Biochemist: The target is a response regulatory domain-containing protein from Paenibacillus: MRAILVDDEQLALRQLRQMLECDVGGVEVIEMCMDPSQVVDMTTKHQPDVVFLDIHMPGINGLQLGEQLQSAVPGTEIVFVTGCGQCTADAFKLNALDYILKPIQADRLRQTVQHLREKQKANEETDLNSQRH

The starting design is a 68-residue minibinder: MRERRIRRLKRRLERLLARAGRIHRRYEDRVAADPGNTALAERYSRLGNGANWAMFRVRRRINRLEAQ

A model of the two together, with the target as the first chain:
Amino acid sequence: MRAILVDDEQLALRQLRQMLECDVGGVEVIEMCMDPSQVVDMTTKHQPDVVFLDIHMPGINGLQLGEQLQSAVPGTEIVFVTGCGQCTADAFKLNALDYILKPIQADRLRQTVQHLREKQKANEETDLNSQRH
Amino acid sequence: MRERRIRRLKRRLERLLARAGRIHRRYEDRVAADPGNTALAERYSRLGNGANWAMFRVRRRINRLEAQ
């Protein structure tokens, strides 16, 4: 499973990567992005399975960025990660995969990753069926 | 029958959204006012993440039923 992490804080990126690759496992972090202006192009280029996206970054609305990603790269799931809980209803309307408050618990992140794996399995079965004649 | 189950799940979702809102209102200002209090931040995060997981899980079930 391939992930891109987006956060303007380097420590947050390193901590989330360690949790995904070491504590949870089964997730490869292929890019870490501190500049939100590059996220759409980076996501389009790499076609990750998931983007973990901080909502509160200077100069940008992370919810609007998540909406742009869903439109531009519809095969990529969005998980919001934030220190603020007030955006949950808006993230829910965007049909994001999940919304996680910081500080992140490993067991909570495992639930998110398991849901992503289940959704990937369902998509693979659909793709195999569509290849039949 | 399926419509009745979906309505029941939507009512549960409304209650979960209200609970999440109460957790955020109770804790958010306290956490911001006391940034060194890691135990308070952890308690807020744990309660909020529990509520968020429950809401997203209920939505997934509604989505499955509506796709049938």

How does it sit?

Structural biologist: Its second helix lies along the target's D98–L101 strand, reaching Q105, R108 and H115, while its first touches G85, Q86 and F92. Every residue we discuss from 83 upward is the target's; lower numbers are the binder's. All structures and binding outcomes here are predictions, without experimental measurements behind them.

Biochemist: Is A41K+W53N+R60D worth making?

Structural biologist: Probably, yes. A gain in binding is predicted, making this the incumbent, our best so far. N53 keeps the tryptophan's contacts with R108 and Q111 and adds a hydrogen bond to D98. D60 still bonds to H115 and gains a salt bridge with K119, while K41 only grazes P103. The new polar pairings plausibly help, though neither is isolated.

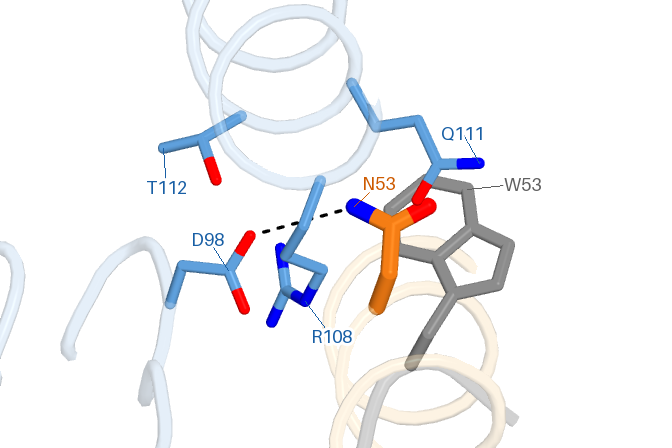
W53N beside target D98, R108 and Q111, with the old side chain gray, the new orange and target residues blue. Each close-up shows one of several predicted models, with close polar atoms joined by dashes; the discussion ignores those that don't recur across predictions.

Biochemist: Does R46E+N49D+R59K damage the interface?

Structural biologist: Yes, binding likely suffers greatly, and no reliable pose emerges. In the incumbent, R46 rests against Q105, N49 hydrogen-bonds to Q105 and the L101 backbone, and R59 bonds to the F92 and A96 backbones. Any of these mutations could be responsible.

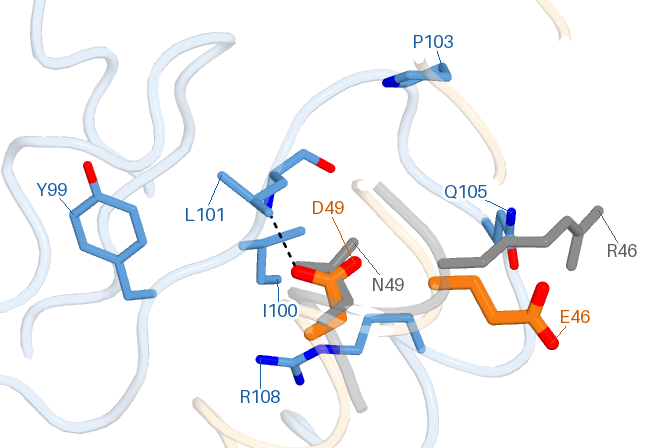
N49D and R46E near target L101, Q105 and R108.

Biochemist: How does F56A affect recognition of the target?

Structural biologist: Predicted recognition suffers. The phenylalanine ring nestles among T88, A91, F92 and A96 through Y99, whereas alanine reaches only Y99. That probably leaves a largely hydrophobic hollow unfilled.

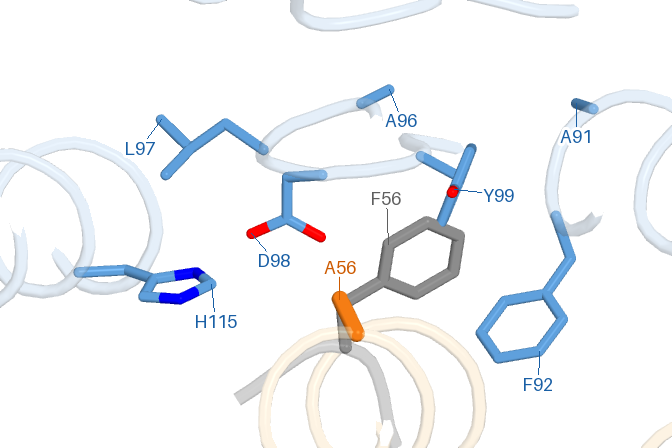
F56A among target F92, L97 and Y99.

Biochemist: After M55I+R57Y+R59E, how well does it bind?

Structural biologist: Less well, by prediction. I55 still touches F92, but Y57 gives up arginine's salt bridge with E118 and its bond to the Q111 backbone, and E59 makes no lasting contact. Both arginine replacements are suspects.

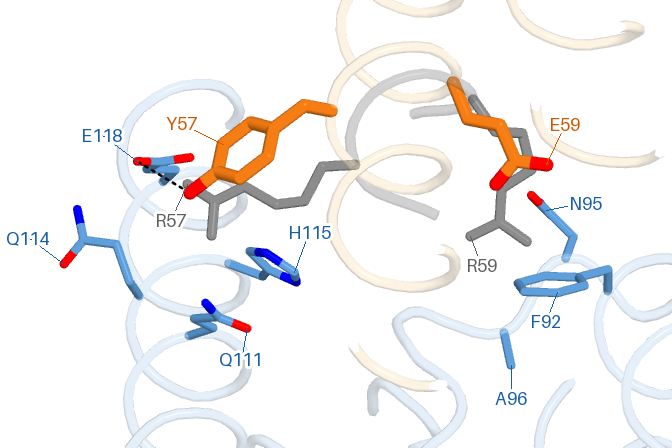
R59E and R57Y near target F92, A96 and E118.

Biochemist: Is N49P tighter or looser than the incumbent?

Structural biologist: Much looser in the model. Proline cannot reproduce asparagine's hydrogen bonds to L101 and Q105. It ends up against T88, and S45 loses its hold on L101 and P103, suggesting that the helix shifts.

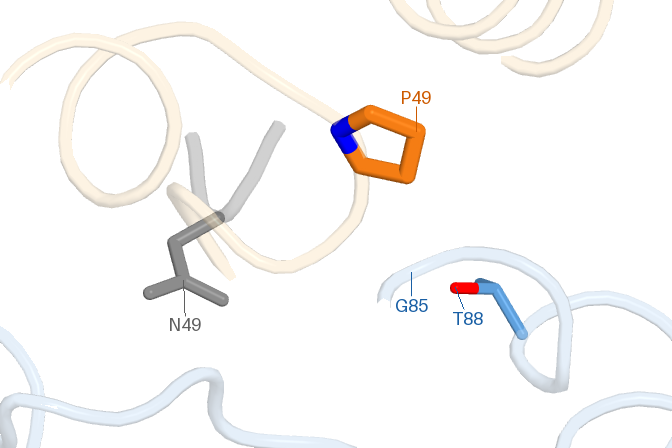
N49P near target G85 and T88, with the old binder laid onto the new pose.

Biochemist: Is the interaction reinforced by N49L?

Structural biologist: No, it is likely badly undermined, with no trustworthy pose. Leucine is about asparagine's size and suits helices, but its side chain cannot hydrogen-bond. I infer that this site needs the amide's polar contacts.

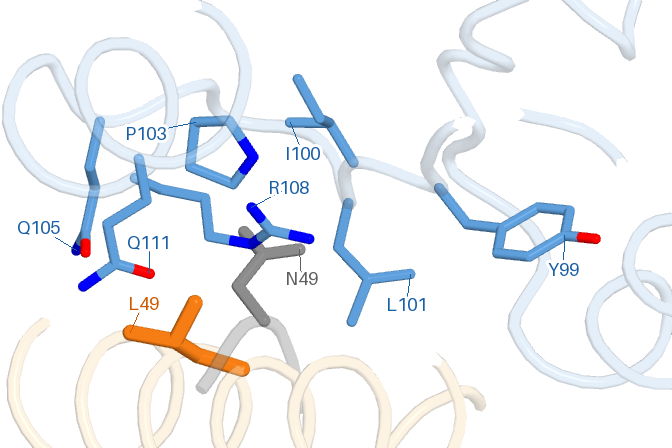
N49L near target L101, Q105 and R108.

Biochemist: Is G50P worth a try?

Structural biologist: Probably, yes. Binding is predicted to improve, so it becomes the incumbent. Glycine has no steady contact, and proline merely brushes R108. Elsewhere, L17 gains contact with F92 and E28 with G85, while S45 loses its bond to the L101 backbone. Proline often bends helices and may reseat this one, but the contacts don't clearly explain the gain.

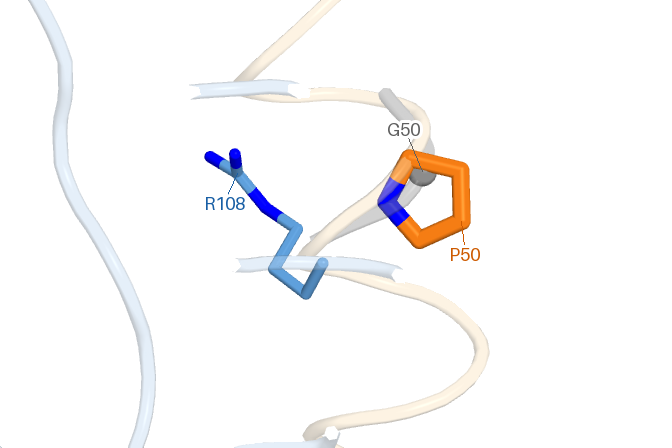
G50P beside target R108.

Biochemist: Does N49S+N53R+F56I+R59Q harm the interface?

Structural biologist: Yes, binding likely suffers severely, and the pose is too uncertain to read. The variant replaces the N49 amide, the partner of D98, the ring against Y99 and the arginine that grips the target's backbone. Their shares of the loss can't be separated.

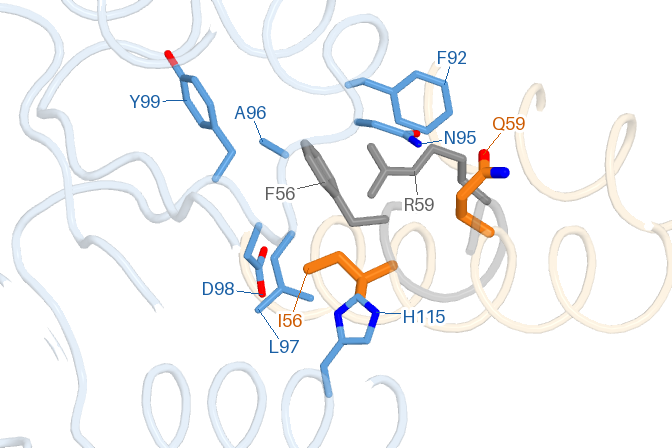
F56I and R59Q near target F92, A96 and Y99, with the variant laid onto the earlier design's pose.

Biochemist: What does R59E alone do to recognition?

Structural biologist: Predicted recognition suffers greatly. Glutamate still touches F92 but loses N95 and the hydrogen bonds to the F92 and A96 backbones. Arginine can donate hydrogen bonds to carbonyl oxygens and a carboxylate cannot, which probably explains the drop.

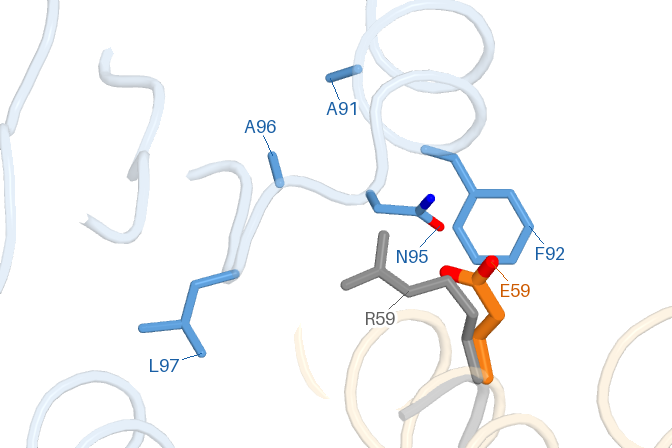
R59E beside target F92, N95 and A96.

Biochemist: How well does it bind after L17Y+P50E+R57Y?

Structural biologist: Probably less well than before. Y17 reaches A89 as well as F92, but E50 has no steady partner. Y57 stays against H115, trading the E118 salt bridge for a hydrogen bond, and N53 loses D98. Removing either the proline or the charge pair could matter.

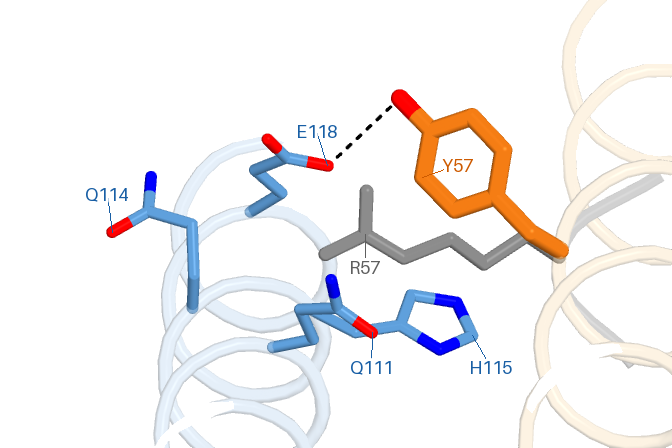
R57Y beside target H115 and E118.

Biochemist: Is E28L+S45V+N53Q+R57K a tighter or looser binder?

Structural biologist: Far looser, as modelled. K57 preserves the E118 salt bridge, but hydrogen bonds vanish elsewhere: L28 loses the Q86 backbone, V45 the P103 backbone and Q105, and Q53 loses D98. N49 also lets go of Q105. The combined polar losses are the likely cause.

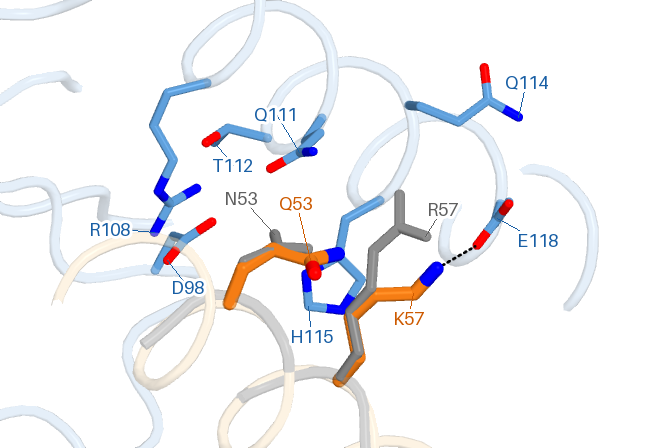
N53Q and R57K near target D98, R108 and E118.

Biochemist: Does L17M+R25E+E28D+N52L reinforce the interaction?

Structural biologist: Yes, it is likely reinforced, and this becomes the incumbent. L52 exchanges asparagine's bond to the Y99 backbone for packing against T88, Y99 and L101, a largely nonpolar patch suited to leucine. The shorter D28 touches C84 and bonds to the backbone of G85 instead of Q86. Neither M17 nor E25 makes steady contact. L52 is an appealing explanation, but no variant isolates it.

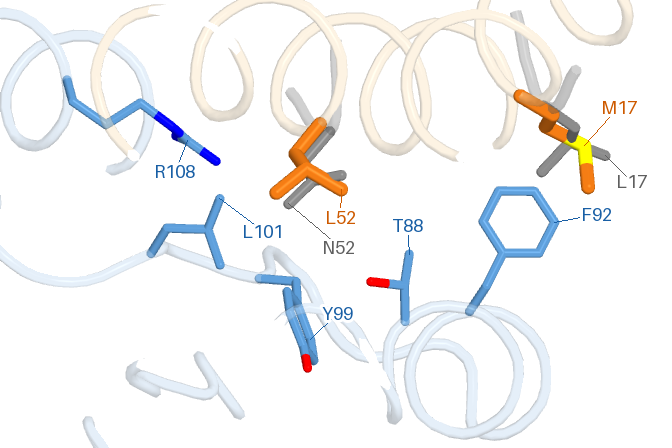
N52L and L17M near target T88, F92, Y99 and L101.

Biochemist: Is E42M worth making?

Structural biologist: Not for binding; no real change is expected, so E42 stays. Both side chains lie against P103, which suggests the charge matters little here.

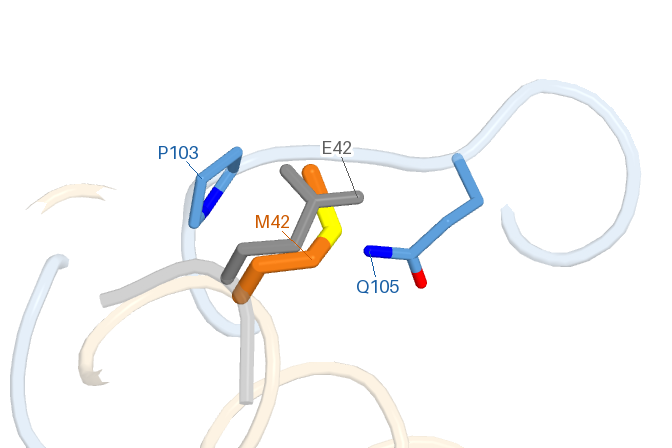
E42M near target P103 and Q105.

Biochemist: Does G48A damage the interface?

Structural biologist: No, binding likely holds about level. Alanine, like glycine, only skims L101, so the methyl group seems to fit without adding much. The incumbent keeps G48.

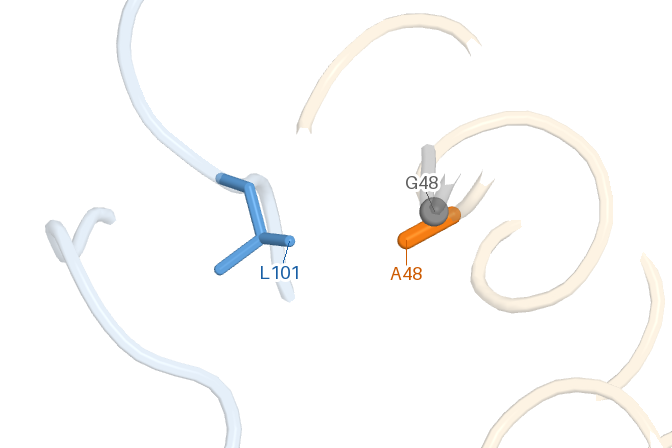
G48A beside target L101.

Biochemist: How does Y44W affect recognition?

Structural biologist: It is predicted to suffer. Tryptophan keeps L101 and reaches G83 and C84, but loses tyrosine's hydrogen bond to the G85 backbone. H24 also loses G85 and T88, and D28 loses C84, so the larger ring may displace the first helix.

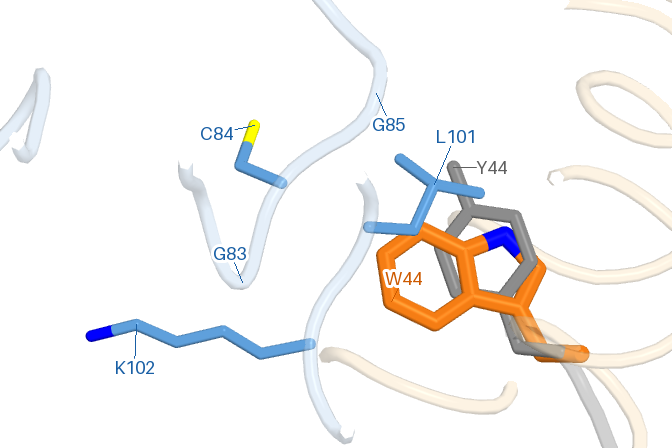
Y44W near target C84, G85 and L101.

Biochemist: After R46Y+L52Y+R57K+R59M, how well does it bind?

Structural biologist: Probably far less well. Y52 keeps leucine's neighbors, but Y46 hardly reaches Q105, K57 lacks the E118 salt bridge, and M59 cannot bond to the F92 and A96 backbones. That last loss echoes R59E, though it may not act alone.

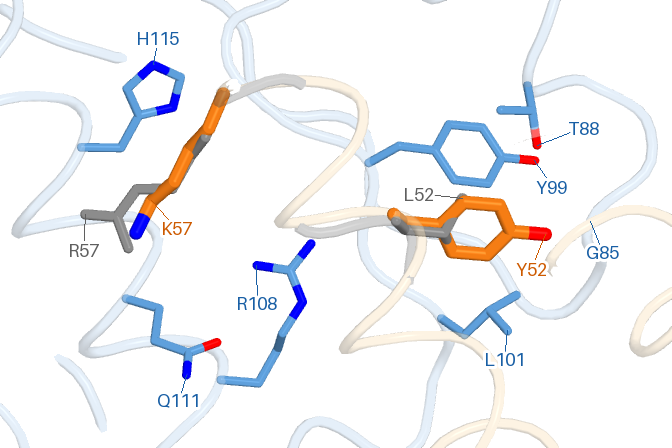
L52Y and R57K near target T88, Y99 and H115.

Biochemist: Is S45A+N49D+R59Q tighter or looser?

Structural biologist: Much looser, by prediction. D49 keeps a bond to the L101 backbone and forms a salt bridge with R108, but loses Q105. A45 drops serine's bonds to P103 and Q105, and Q59 retains only its packing on F92. The new charge pair apparently cannot compensate.

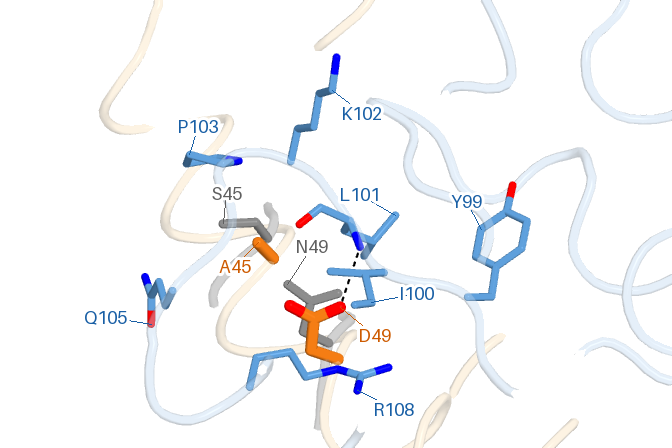
N49D and S45A near target L101, Q105 and R108.

Biochemist: Which design comes out best overall?

Structural biologist: The one carrying L17M+R25E+E28D+A41K+G50P+N52L+W53N+R60D. It is predicted to bind far better than the start, with a confidently modelled interface: MRERRIRRLKRRLERLMARAGRIHERYDDRVAADPGNTALKERYSRLGNPALNAMFRVRDRINRLEAQ

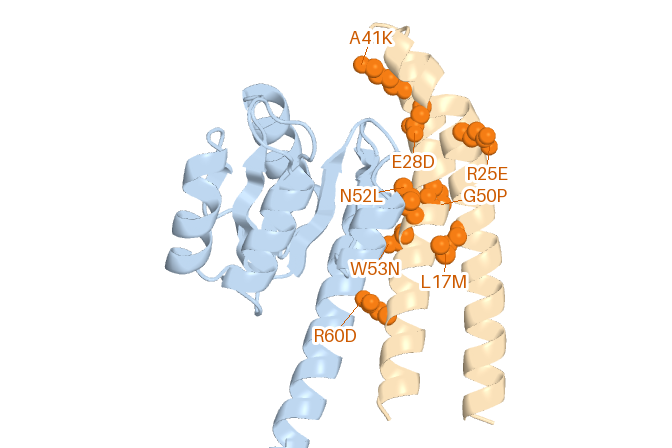
The final complex, with the target pale blue, the binder pale orange and side chains changed from the start as orange spheres.

Biochemist: So what does this target want from a binder?

Structural biologist: The predictions favor a helix along the target's strand, held by hydrogen bonds on either side of a hydrophobic center. Single mutations support asparagine at 49 for L101 and Q105, arginine at 59 for the F92 and A96 backbones, phenylalanine at 56 to fill the hollow, and tyrosine at 44 for G85. Proline at 50 is also favored, for unclear reasons.

Combined mutations give weaker support for leucine at 52 on the nonpolar patch, small polar residues at 45 and 53, an acid at 28, and charge pairs from R57 to E118 and D60 to K119. Positions 42 and 48 tolerate the changes tried. The predictions argue against replacing the amide at 49, reversing the charge at 59, shrinking 56 to alanine or enlarging 44 to tryptophan.